# Editing an antibody interface against an Actinoplanes PadR regulator

The target is a PadR family transcriptional regulator from Actinoplanes, or possibly one domain of it.

Target sequence: MPEPTLLILTALSAQPLHGYGIVQSVLLLSGGEVKLRPGLLFGALDRLDQQGLIAVDREDEVGGRVRRYYRLSDRGAAVLAAQPRPRATVAVRPSLAGGAA

Starting antibody Fv, numbered sequentially along each chain: VH: QVQLVQSGAEVKKPGASVKVSCKASGYTFNTLNISWVRQAPGQGIEWMGWIIALVGLTNYAQKVQGRVTMTTDRSTSTAYMDLRSLRSDDTAVYYCARNLGGFGSDSDYYQARQVWGQGTTVTVSS VL: DVVMTQSPLSLPVTLGQPASISCRSSQSLLEDDGDTYLNWFQQRPGQSPRRLIYKASNRASGVPDRFSGSGSGTDFTLKISRVEAEDVGFYYCMQTLGSTRTFGGGTKVEIK

Predicted starting complex, target first:
Amino acid sequence: MPEPTLLILTALSAQPLHGYGIVQSVLLLSGGEVKLRPGLLFGALDRLDQQGLIAVDREDEVGGRVRRYYRLSDRGAAVLAAQPRPRATVAVRPSLAGGAA
Amino acid sequence: QVQLVQSGAEVKKPGASVKVSCKASGYTFNTLNISWVRQAPGQGIEWMGWIIALVGLTNYAQKVQGRVTMTTDRSTSTAYMDLRSLRSDDTAVYYCARNLGGFGSDSDYYQARQVWGQGTTVTVSS
Amino acid sequence: DVVMTQSPLSLPVTLGQPASISCRSSQSLLEDDGDTYLNWFQQRPGQSPRRLIYKASNRASGVPDRFSGSGSGTDFTLKISRVEAEDVGFYYCMQTLGSTRTFGGGTKVEIK
């Protein structure tokens, strides 16, 4: 099973995103081939944060729940830049409801 | 409307390689994203893998891992499937398809409709 | 990998009568988002496949309502409520649980 690391890092290369924003960006980047389910998303974000490839950018409160935004770290950017493919940017509406995955 | 047009039939000997092309035409949001399957004569459909061109990410079926390479050329909107060390049981019709996964039907940003190429017959014989 | 098993392998049918095709997966296709990641495809003679059903029970755009899917977990059924001549061909289930795809072995539908 391929790791979704590259797609998540690419999504975050344009701007910090919350969980739903990451799912939408990955869906668009993959042309509909990859959908990050909540369990997969949370597990991947925890691993990438522990590895220092992403970090919490900020947290805010929406509807009484904490919404966590993630950003690409310098180490994550270096990992992404080592890839042979051109980077892509996908605009994602950060205000979309649904909370973290 | 997106169409996928594949290269013509190939006849190969065991041990050779084949490279099948799949050219996308029409407007497509967010680049070339292609899955490959094959269908041996009288048999079912076998998934071979997919490629997401924007990020260079590939995922290959275990059965063909090590013998297959999937690539894209964005300047020509063409995907390629290169299968090496051919055997007689690689004889099949090879299809490319966009969005085989089918995700995004539920999304406000769904732009990917499923589209299939016409198929490319590859015959491997001595 | 997830193994997909279809039955029957061959299904002779009578026009206007119902038909039913079964698919079983080696592990649950239900995910923590509440969706079940099972698809059905149709391949008419001489044509490329097309998706009929996604998420076990949702018809794809343009698919007639005589096609329906049901099931969850590991056991799934595609039903044709009233078989028409154009329904001849092969039918495949396919899992999309993770990043891999696995098709069932296929079911040939033909008119008696």
């Amino acid at each position: 099973m391929p790791e979704p690391t590259l797609l998540i890092l690419t999504a975050l290369s344009a701007q910090p995103l919350h969980g739903y924003g990451i799912v939408q960006s990955v869906l668009l980047l993959s042309g509909g081939e990859v959908k990050l389910r909540p369990g997969l998303l949370f597990g991947a974000l925890d691993r990438l944060d522990q590895q220092g490839l992403i970090a919490v950018d900020r947290e805010d409160e929406v509807g009484g729940r904490v919404r966590r935004y993630y950003r690409l770290s310098d180490r994550g950017a270096a990992v992404l830049a080592a890839q042979p493919r051109p980077r892509a940017t996908v605009a994602v509406r950060p205000s979309l409801a649904g909370g973290a995955a | 409307q997106v169409q996928l047009v594949q290269s013509g039939a190939e006849v190969k000997k065991p041990g050779a390689s084949v490279k099948v092309s799949c050219k996308a035409s029409g407007y497509t949001f967010n680049t070339l994203n292609i899955s490959w399957v094959r269908q041996a004569p009288g048999q079912g459909i076998e998934w071979m893998g997919w490629i997401i061109a924007l990020v260079g990410l590939t995922n290959y079926a275990q059965k063909v891992q090590g013998r297959v390479t999937m690539t894209t050329d964005r300047s020509t909107s063409t995907a390629y499937m290169d299968l090496r060390s051919l055997r007689s049981d690689d004889t099949a019709v090879y299809y490319c398809a966009r969005n085989l996964g089918g995700f995004g039907s539920d999304s406000d940003y769904y732009q990917a409709r499923q589209v299939w190429g016409q198929g490319t017959t590859v015959t491997v014989s001595s | 990998d997830v193994v997909m098993t279809q039955s029957p392998l061959s299904l002779p049918v009578t026009l206007g009568q119902p038909a039913s095709i079964s698919c079983r997966s080696s592990q649950s296709l239900l995910e923590d988002d509440g969706d079940t990641y099972l698809n059905w495809f149709q391949q008419r003679p001489g044509q490329s496949p097309r998706r009929l059903i996604y998420k076990a029970s949702n018809r794809a755009s343009g698919v007639p309502d005589r096609f329906s899917g049901s099931g969850s977990g590991t056991d799934f059924t595609l039903k044709i409520s009233r078989v028409e001549a154009e329904d001849v061909g092969f039918y495949y289930c396919m899992q999309t649980l993770g990043s891999t795809r696995t098709f069932g072995g296929g079911t040939k539908v033909e008119i008696k």

All structures and binding effects described here are computed predictions, not laboratory measurements.

## The contacts around Leu28 and the Gly32–Arg37 loop

The first variant is H:Tyr110Leu + L:Tyr37Asp, where H: and L: mark the antibody's heavy and light chains and unprefixed residues belong to the target. H:Tyr110, in CDR-H3, has no stable contact, while L:Tyr37, in CDR-L1, rests against Arg37. The modelled interaction becomes much stronger, making this the current lead. H:Leu110 meets the helical Leu27 and Leu28, and L:Asp37 forms a salt bridge with Arg37. Both the hydrophobic match and the charge pairing plausibly help, though their shares cannot be separated.

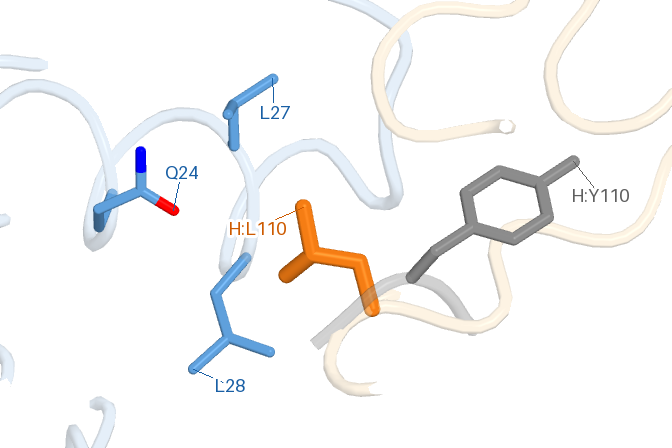
H:Tyr110Leu beside Gln24, Leu27 and Leu28, with the old side chain gray, the new one orange and target residues blue. Throughout, dashed lines are the polar contacts of just the one model drawn; the text follows the consensus of the predictions, so the two can differ.

Next comes H:Phe103Tyr + H:Ala112Pro. The phenylalanine lies along Glu33, Val34 and Lys35 and shares a backbone hydrogen bond with Gly32; the alanine only grazes Gly31. The modelled interaction weakens sharply, and both edits are dropped. No reliable binding arrangement emerges, so strain from proline in CDR-H3 is only a conjecture.

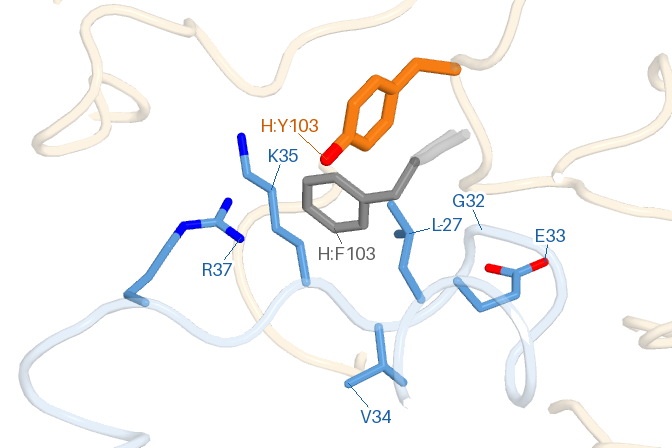
H:Phe103Tyr near Leu27, Gly32 to Lys35, and Arg37.

In H:Leu100Ser + L:Asp33Asn + L:Ser99Asp, the outgoing residues supply, respectively, a backbone hydrogen bond to Glu33, salt bridges to Lys35 and Arg37, and a hydrogen bond to Glu3. The modelled interaction is far weaker, and the current lead stays. The antibody's placement is uncertain, but giving up salt bridges without replacement while putting an acid near Glu3 could be costly.

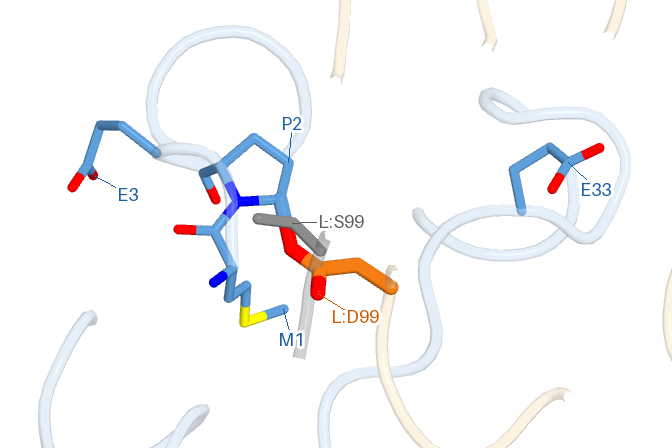
L:Ser99Asp with Met1, Pro2, Glu3 and Glu33.

H:Gly101His + H:Tyr109Pro + L:Arg101Tyr alters two partners of Glu33: H:Gly101 bonds to it through the backbone, and L:Arg101 makes both a salt bridge and a hydrogen bond to its main chain. H:Tyr109 brushes Leu28 and Leu96. A large weakening of the modelled interaction rules the variant out. No dependable pose remains, perhaps because Glu33 loses its countercharge.

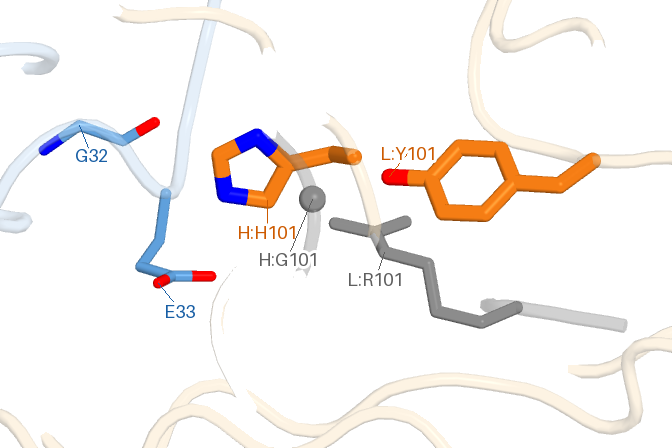
H:Gly101His and L:Arg101Tyr near Gly32 and Glu33.

H:Val55Thr + H:Asn99Leu changes a CDR-H2 valine touching Thr10 and a CDR-H3 asparagine touching Gly32. The modelled interaction gets much weaker, and neither edit is kept. Without a trustworthy pose the cause is unresolved, although leucine would offer the target's loop backbone no side-chain hydrogen bond.

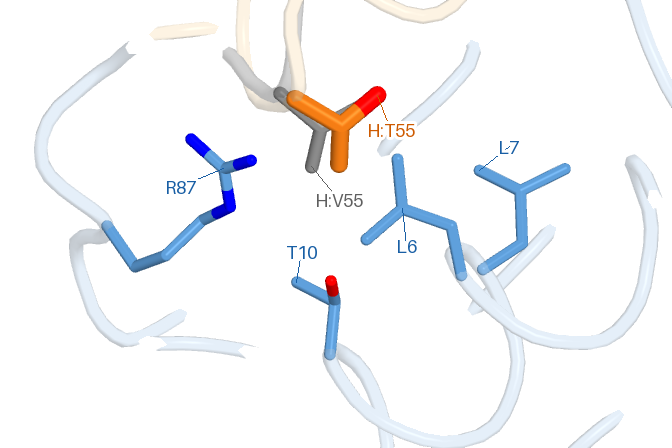
H:Val55Thr, laid onto the earlier pose, near Leu6, Leu7, Thr10 and Arg87.

## The light-chain loops, Lys35 and the target's N-terminus

The variant H:Phe103Lys + H:Gln111Tyr + L:Asp33Tyr replaces the phenylalanine along Gly32 to Lys35, a glutamine with no lasting contact, and the aspartate paired with Lys35 and Arg37. The modelled interaction gets stronger, and this becomes the current lead. In a shifted pose, L:Tyr33 contacts Tyr20, Val23, Lys35, Leu36 and Pro38 and hydrogen-bonds to the Leu36 backbone. H:Tyr111 reaches Leu28, H:Lys103 touches Gly32 and Glu33, and H:Ser35 gains a hydrogen bond to Glu33. The broad aromatic contact may more than repay the lost salt bridges, though no edit is tested alone.

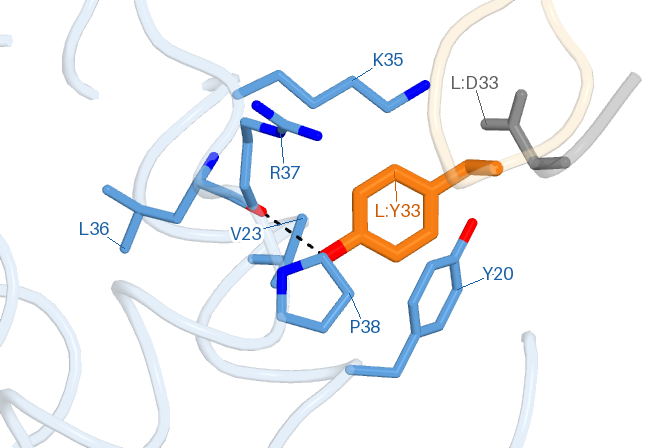
L:Asp33Tyr, with the old binder laid onto the new pose, among Tyr20, Val23 and Lys35 to Pro38.

H:Leu100Lys + H:Tyr109Ser + L:Glu31Asp + L:Ser99Tyr follows. Beforehand, H:Leu100 has its backbone bond to Glu33, H:Tyr109 lacks a steady partner, L:Glu31 pairs with Lys35, and L:Ser99 touches Met1. This strengthens the modelled interaction, and all four edits pass into the current lead. L:Tyr99 covers Met1, Pro2 and Val34 and hydrogen-bonds to the Lys35 backbone, while L:Asp31 retains the salt bridge. Neither new heavy-chain residue holds a contact, so the tyrosine is a plausible but unproven source of the gain.

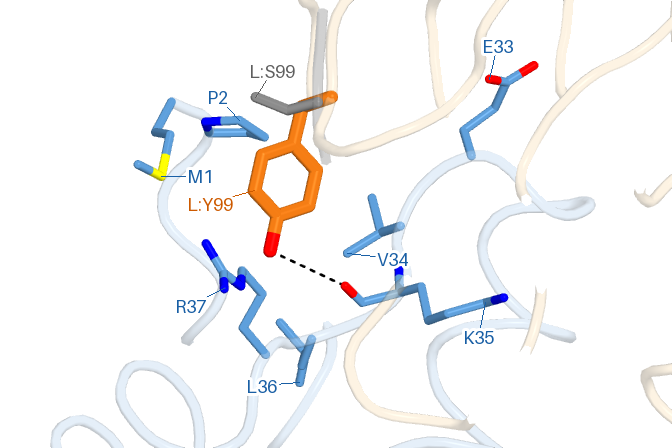
L:Ser99Tyr beside Met1, Pro2 and Glu33 to Arg37.

H:Ser35Pro + H:Tyr111Trp exchanges two hydrogen-bonding residues: the serine binds Glu33, and the tyrosine now lies against Gly32 and binds its backbone. The modelled interaction weakens, so the current lead is retained. Proline scarcely reaches Glu33, and tryptophan touches Gly32 without bonding to it. The missing hydrogen bonds probably matter more than the extra ring surface.

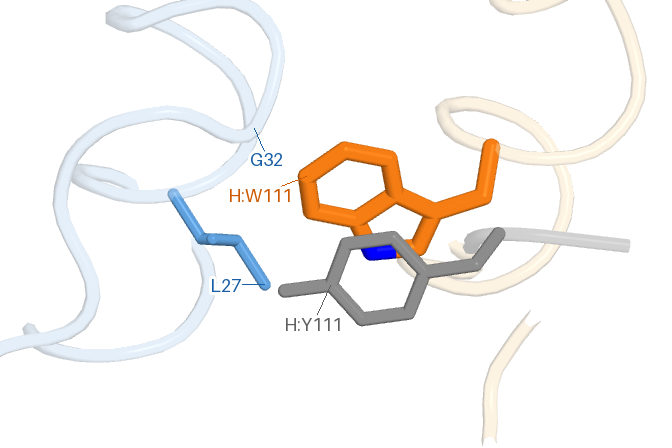
H:Tyr111Trp near Leu27 and Gly32.

With L:Asp37Tyr + L:Tyr99Pro, the edits fall on an aspartate now paired with Lys35 and on the tyrosine spanning Met1, Pro2, Val34 and the Lys35 backbone. The result is a far weaker modelled interaction, and the variant is discarded. L:Tyr37 hydrogen-bonds to Lys35 but cannot balance its charge, and L:Pro99 only skims Pro2. Both losses may contribute.

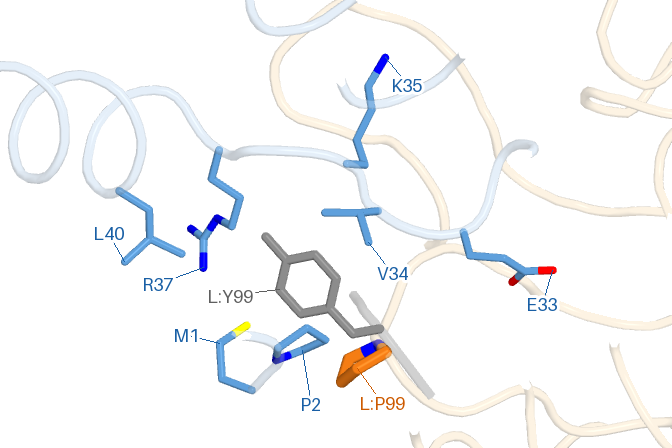
L:Tyr99Pro with Met1, Pro2, Val34, Lys35 and Leu40.

## The heavy-chain loops and the rim of the site

H:Thr31Gln + H:Ile52Pro + H:Ser105Gly + H:Tyr111Phe involves a threonine grazing Leu29, an isoleucine against Leu7 and Ser30, a serine grazing Leu28, and the tyrosine bonded to Gly32. The modelled interaction loses much of its strength, and the edits are set aside. The pose moves, H:Gln31 and H:Pro52 hold no contact, and H:Phe111 touches Gly32 without the hydrogen bond. Lost CDR-H2 packing and the missing hydroxyl are reasonable suspects.

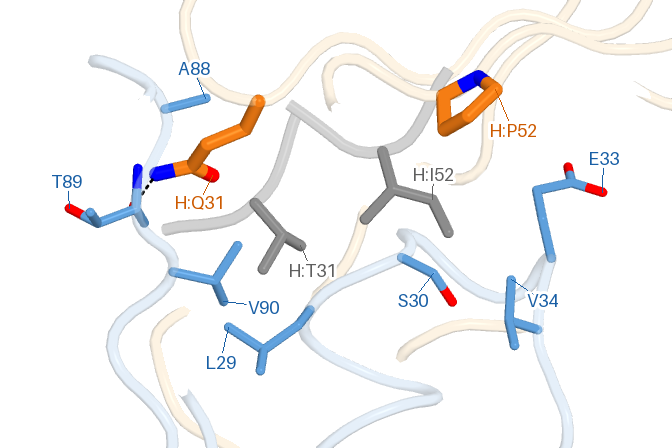
H:Thr31Gln and H:Ile52Pro near Leu29, Ser30, Glu33, Val34 and Val90.

H:Phe29Gly + H:Asn30Gly removes two CDR-H1 side chains, neither in regular contact with the target. The modelled interaction is essentially unchanged, and the current lead stands. The glycines make no contact either, and although some neighbouring contacts rearrange, these positions appear to lie outside the working interface.

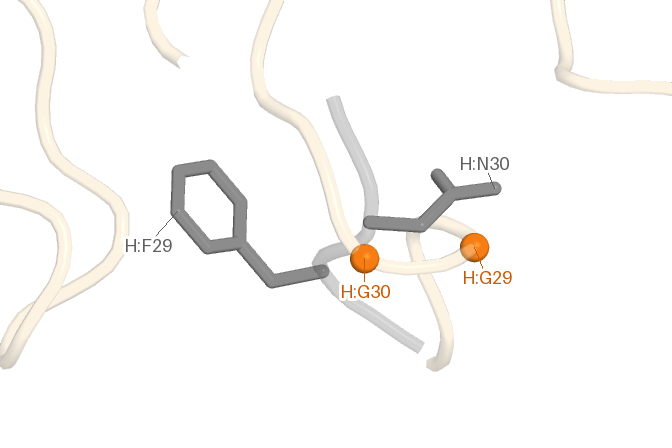
H:Phe29Gly and H:Asn30Gly, with the old binder laid onto the new pose and no target residue close enough to draw.

In H:Leu57Gly + H:Ser105Gly + L:Tyr33Phe + L:Tyr99Phe, the leucine touches Pro2, the serine brushes Leu28, and the tyrosines combine ring packing with bonds to the backbones of Leu36 and Lys35. The modelled interaction gets weaker, and the variant is not adopted. In a shifted pose, H:Gly57 loses Pro2, while both phenylalanines keep much of their packing but neither hydrogen bond. This suggests a role for the hydroxyls, although the glycine edits confound the comparison.

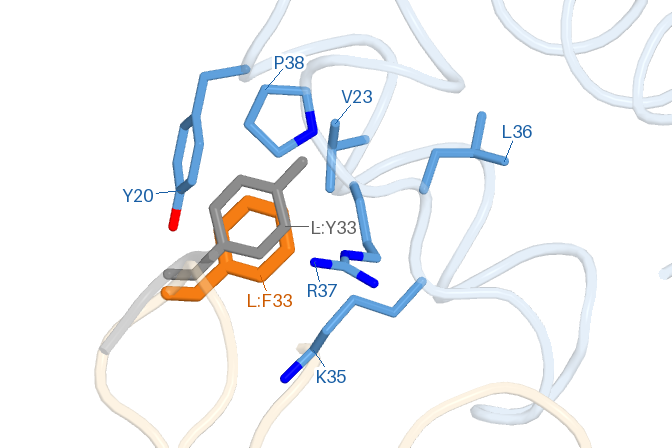
L:Tyr33Phe among Tyr20, Val23 and Lys35 to Pro38.

H:Asn30Trp + H:Trp50Phe changes an asparagine without a partner and a CDR-H2 tryptophan lying on Pro2, Glu33 and Val34. The modelled interaction holds about level, leaving the current lead in place. H:Trp30 finds no contact, and H:Phe50 gives up Pro2 but keeps Glu33 and Val34, so a smaller ring seems sufficient here.

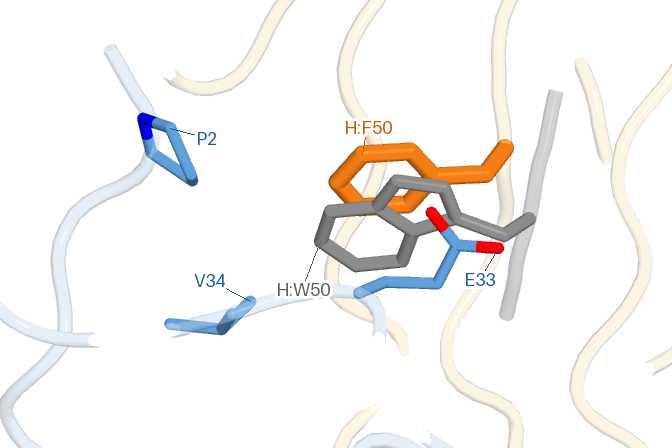
H:Trp50Phe against Pro2, Glu33 and Val34.

## The Tyr20–Pro38 patch and the helix at Leu29

H:Asn99Gly + L:Tyr33Asp removes a hydrogen-bond partner of the Gly31 backbone and returns the tyrosine covering Tyr20, Val23 and Pro38 to its starting identity. The modelled interaction becomes much weaker, and the variant is rejected. No credible pose is found. Aspartate sufficed in earlier designs, so the shifted interface may depend on the ring, or losing the asparagine may be responsible.

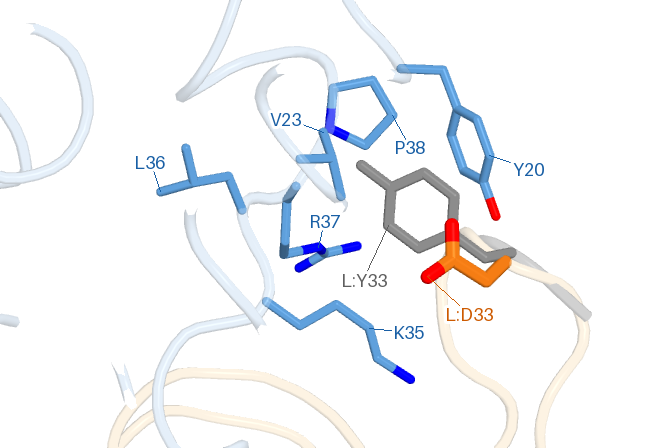
L:Tyr33Asp, laid onto the earlier pose, near Tyr20, Val23 and Lys35 to Pro38.

H:Ile52Leu + L:Tyr33His + L:Asp37Gln + L:Arg101His affects the packing at Leu7 and Ser30, the aromatic contact around Val23, and the salt bridges to Lys35 and Glu33. A steep weakening of the modelled interaction follows, and nothing carries forward. The pose is too uncertain to interpret, but glutamine and a largely neutral histidine are probably poor substitutes for charged partners.

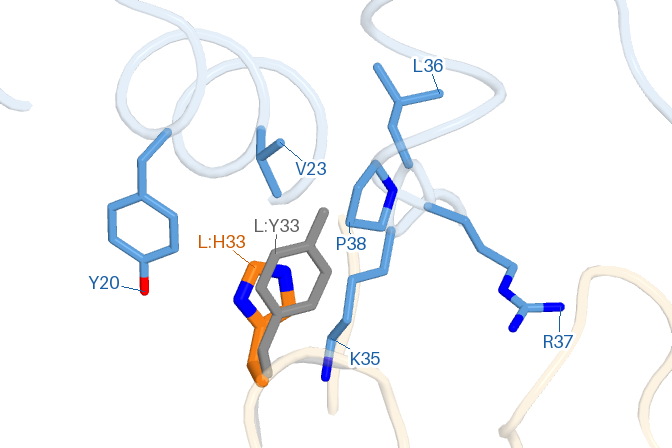
L:Tyr33His, laid onto the earlier pose, beside Tyr20, Val23 and Lys35 to Pro38.

In H:Asn33Ala + H:Leu54Tyr + H:Tyr111Gln + L:Tyr33Lys, the asparagine touches Ser30 and Gly31, the leucine touches Leu29 and Val90, and the tyrosines bond to the backbones of Gly32 and Leu36. The modelled interaction is again far weaker, and the current lead remains. No pose is well defined; a lysine near Lys35 and Arg37 could be repelled, but it is only one possible cause.

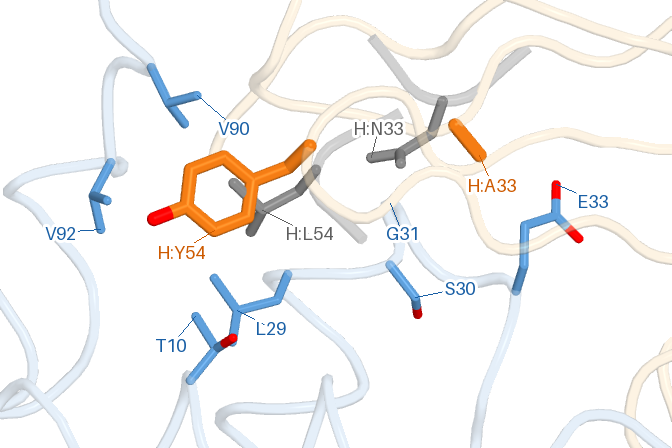
H:Leu54Tyr and H:Asn33Ala, laid onto the earlier pose, near Thr10, Leu29 to Gly31, Glu33 and Val90.

H:Leu54Phe + H:Leu110Gly + L:Gly98Arg replaces the leucine on Leu29 and Val90, the leucine on Leu27, Leu28, Gly31 and Gly32, and a glycine just reaching Glu33. The modelled interaction weakens greatly, so these edits are dropped. H:Phe54 keeps Leu29 and trades Val90 for Thr10, while H:Gly110 and L:Arg98 hold no contact. Uncovering Leu27 and Leu28 seems the likeliest cost.

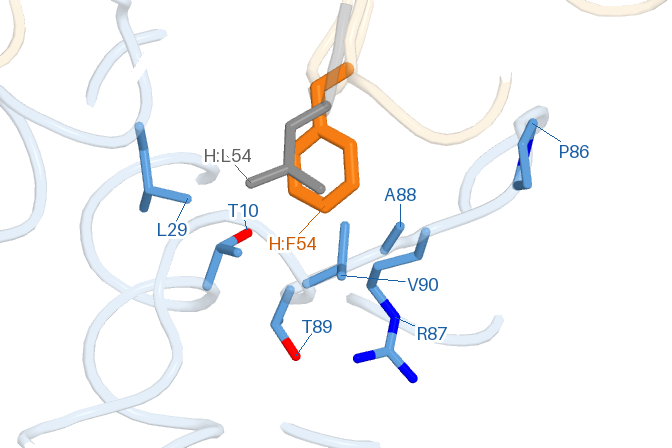
H:Leu54Phe near Thr10, Leu29 and Pro86 to Val90.

H:Ser35Asn + H:Leu54Gly + L:Tyr33Lys edits the serine bonded to Glu33, the leucine on Leu29 and Val90, and the tyrosine spanning Tyr20 to Pro38. The modelled interaction ends up much weaker, and the variant is not kept. H:Asn35 preserves its bond, but in a displaced pose H:Gly54 merely grazes Pro84 and L:Lys33 grazes Gln24 and Leu27. L:Asp35 also loses its salt bridge to Lys35. Stripping two hydrophobic contacts probably explains much of the decline.

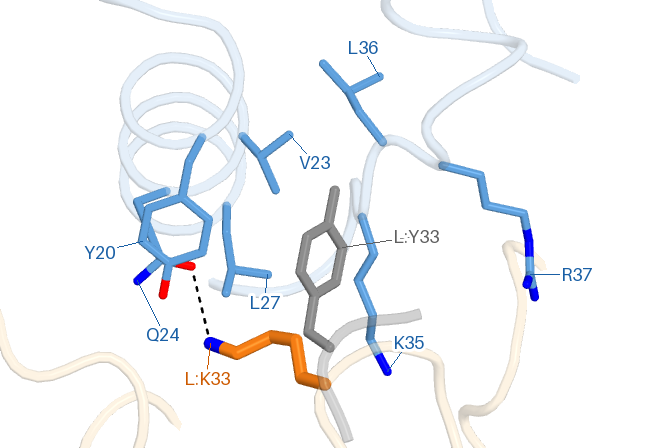
L:Tyr33Lys near Tyr20, Val23, Gln24, Leu27 and Lys35 to Arg37.

## What the target asks of a binder

The best design is the seventh variant, which accumulates H:Leu100Lys + H:Phe103Lys + H:Tyr109Ser + H:Tyr110Leu + H:Gln111Tyr + L:Glu31Asp + L:Asp33Tyr + L:Tyr37Asp + L:Ser99Tyr. Its modelled interaction is far stronger than that of the starting antibody, and its pose is confidently predicted.

Its sequence: VH: QVQLVQSGAEVKKPGASVKVSCKASGYTFNTLNISWVRQAPGQGIEWMGWIIALVGLTNYAQKVQGRVTMTTDRSTSTAYMDLRSLRSDDTAVYYCARNKGGKGSDSDSLYARQVWGQGTTVTVSS VL: DVVMTQSPLSLPVTLGQPASISCRSSQSLLDDYGDTDLNWFQQRPGQSPRRLIYKASNRASGVPDRFSGSGSGTDFTLKISRVEAEDVGFYYCMQTLGYTRTFGGGTKVEIK

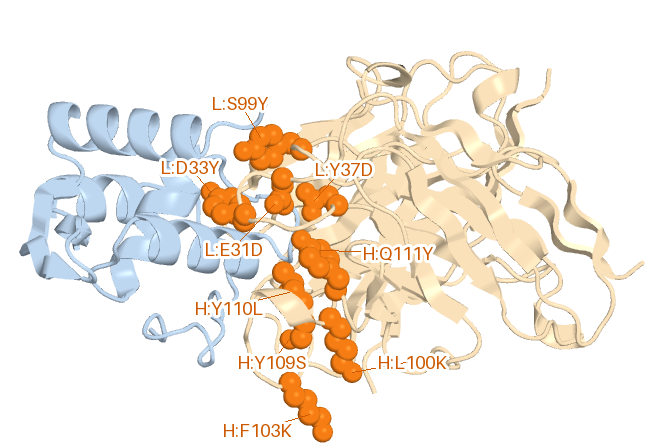
The whole final complex, with the target pale blue, the binder pale orange and side chains that differ from the start as orange spheres.

The predictions favor a binder that matches both the charges and the backbone of the Gly31–Arg37 loop. Lys35 takes aspartates at L:31, L:35 and L:37, Arg37 takes one at L:32, and Glu33 takes L:Arg101 together with a hydrogen-bond donor at H:35. Tyrosines at L:33, L:99 and H:111 combine packing with bonds to the backbones of Leu36, Lys35 and Gly32, while H:Asn99 binds that of Gly31.

Around this loop, the favored contacts are hydrophobic: leucine at H:110 against Leu27 and Leu28, aliphatic residues at H:52, H:54 and H:55 against Leu6, Leu7, Leu29 and Val90, and tryptophan or phenylalanine at H:50 over Val34. H:29 and H:30 appear permissive. Since every variant combines edits, these assignments remain inferences. The predictions discourage neutralizing the charged partners of Lys35 and Glu33, replacing the three tyrosines even with other aromatics, and putting glycine or proline where a side chain carries the contact.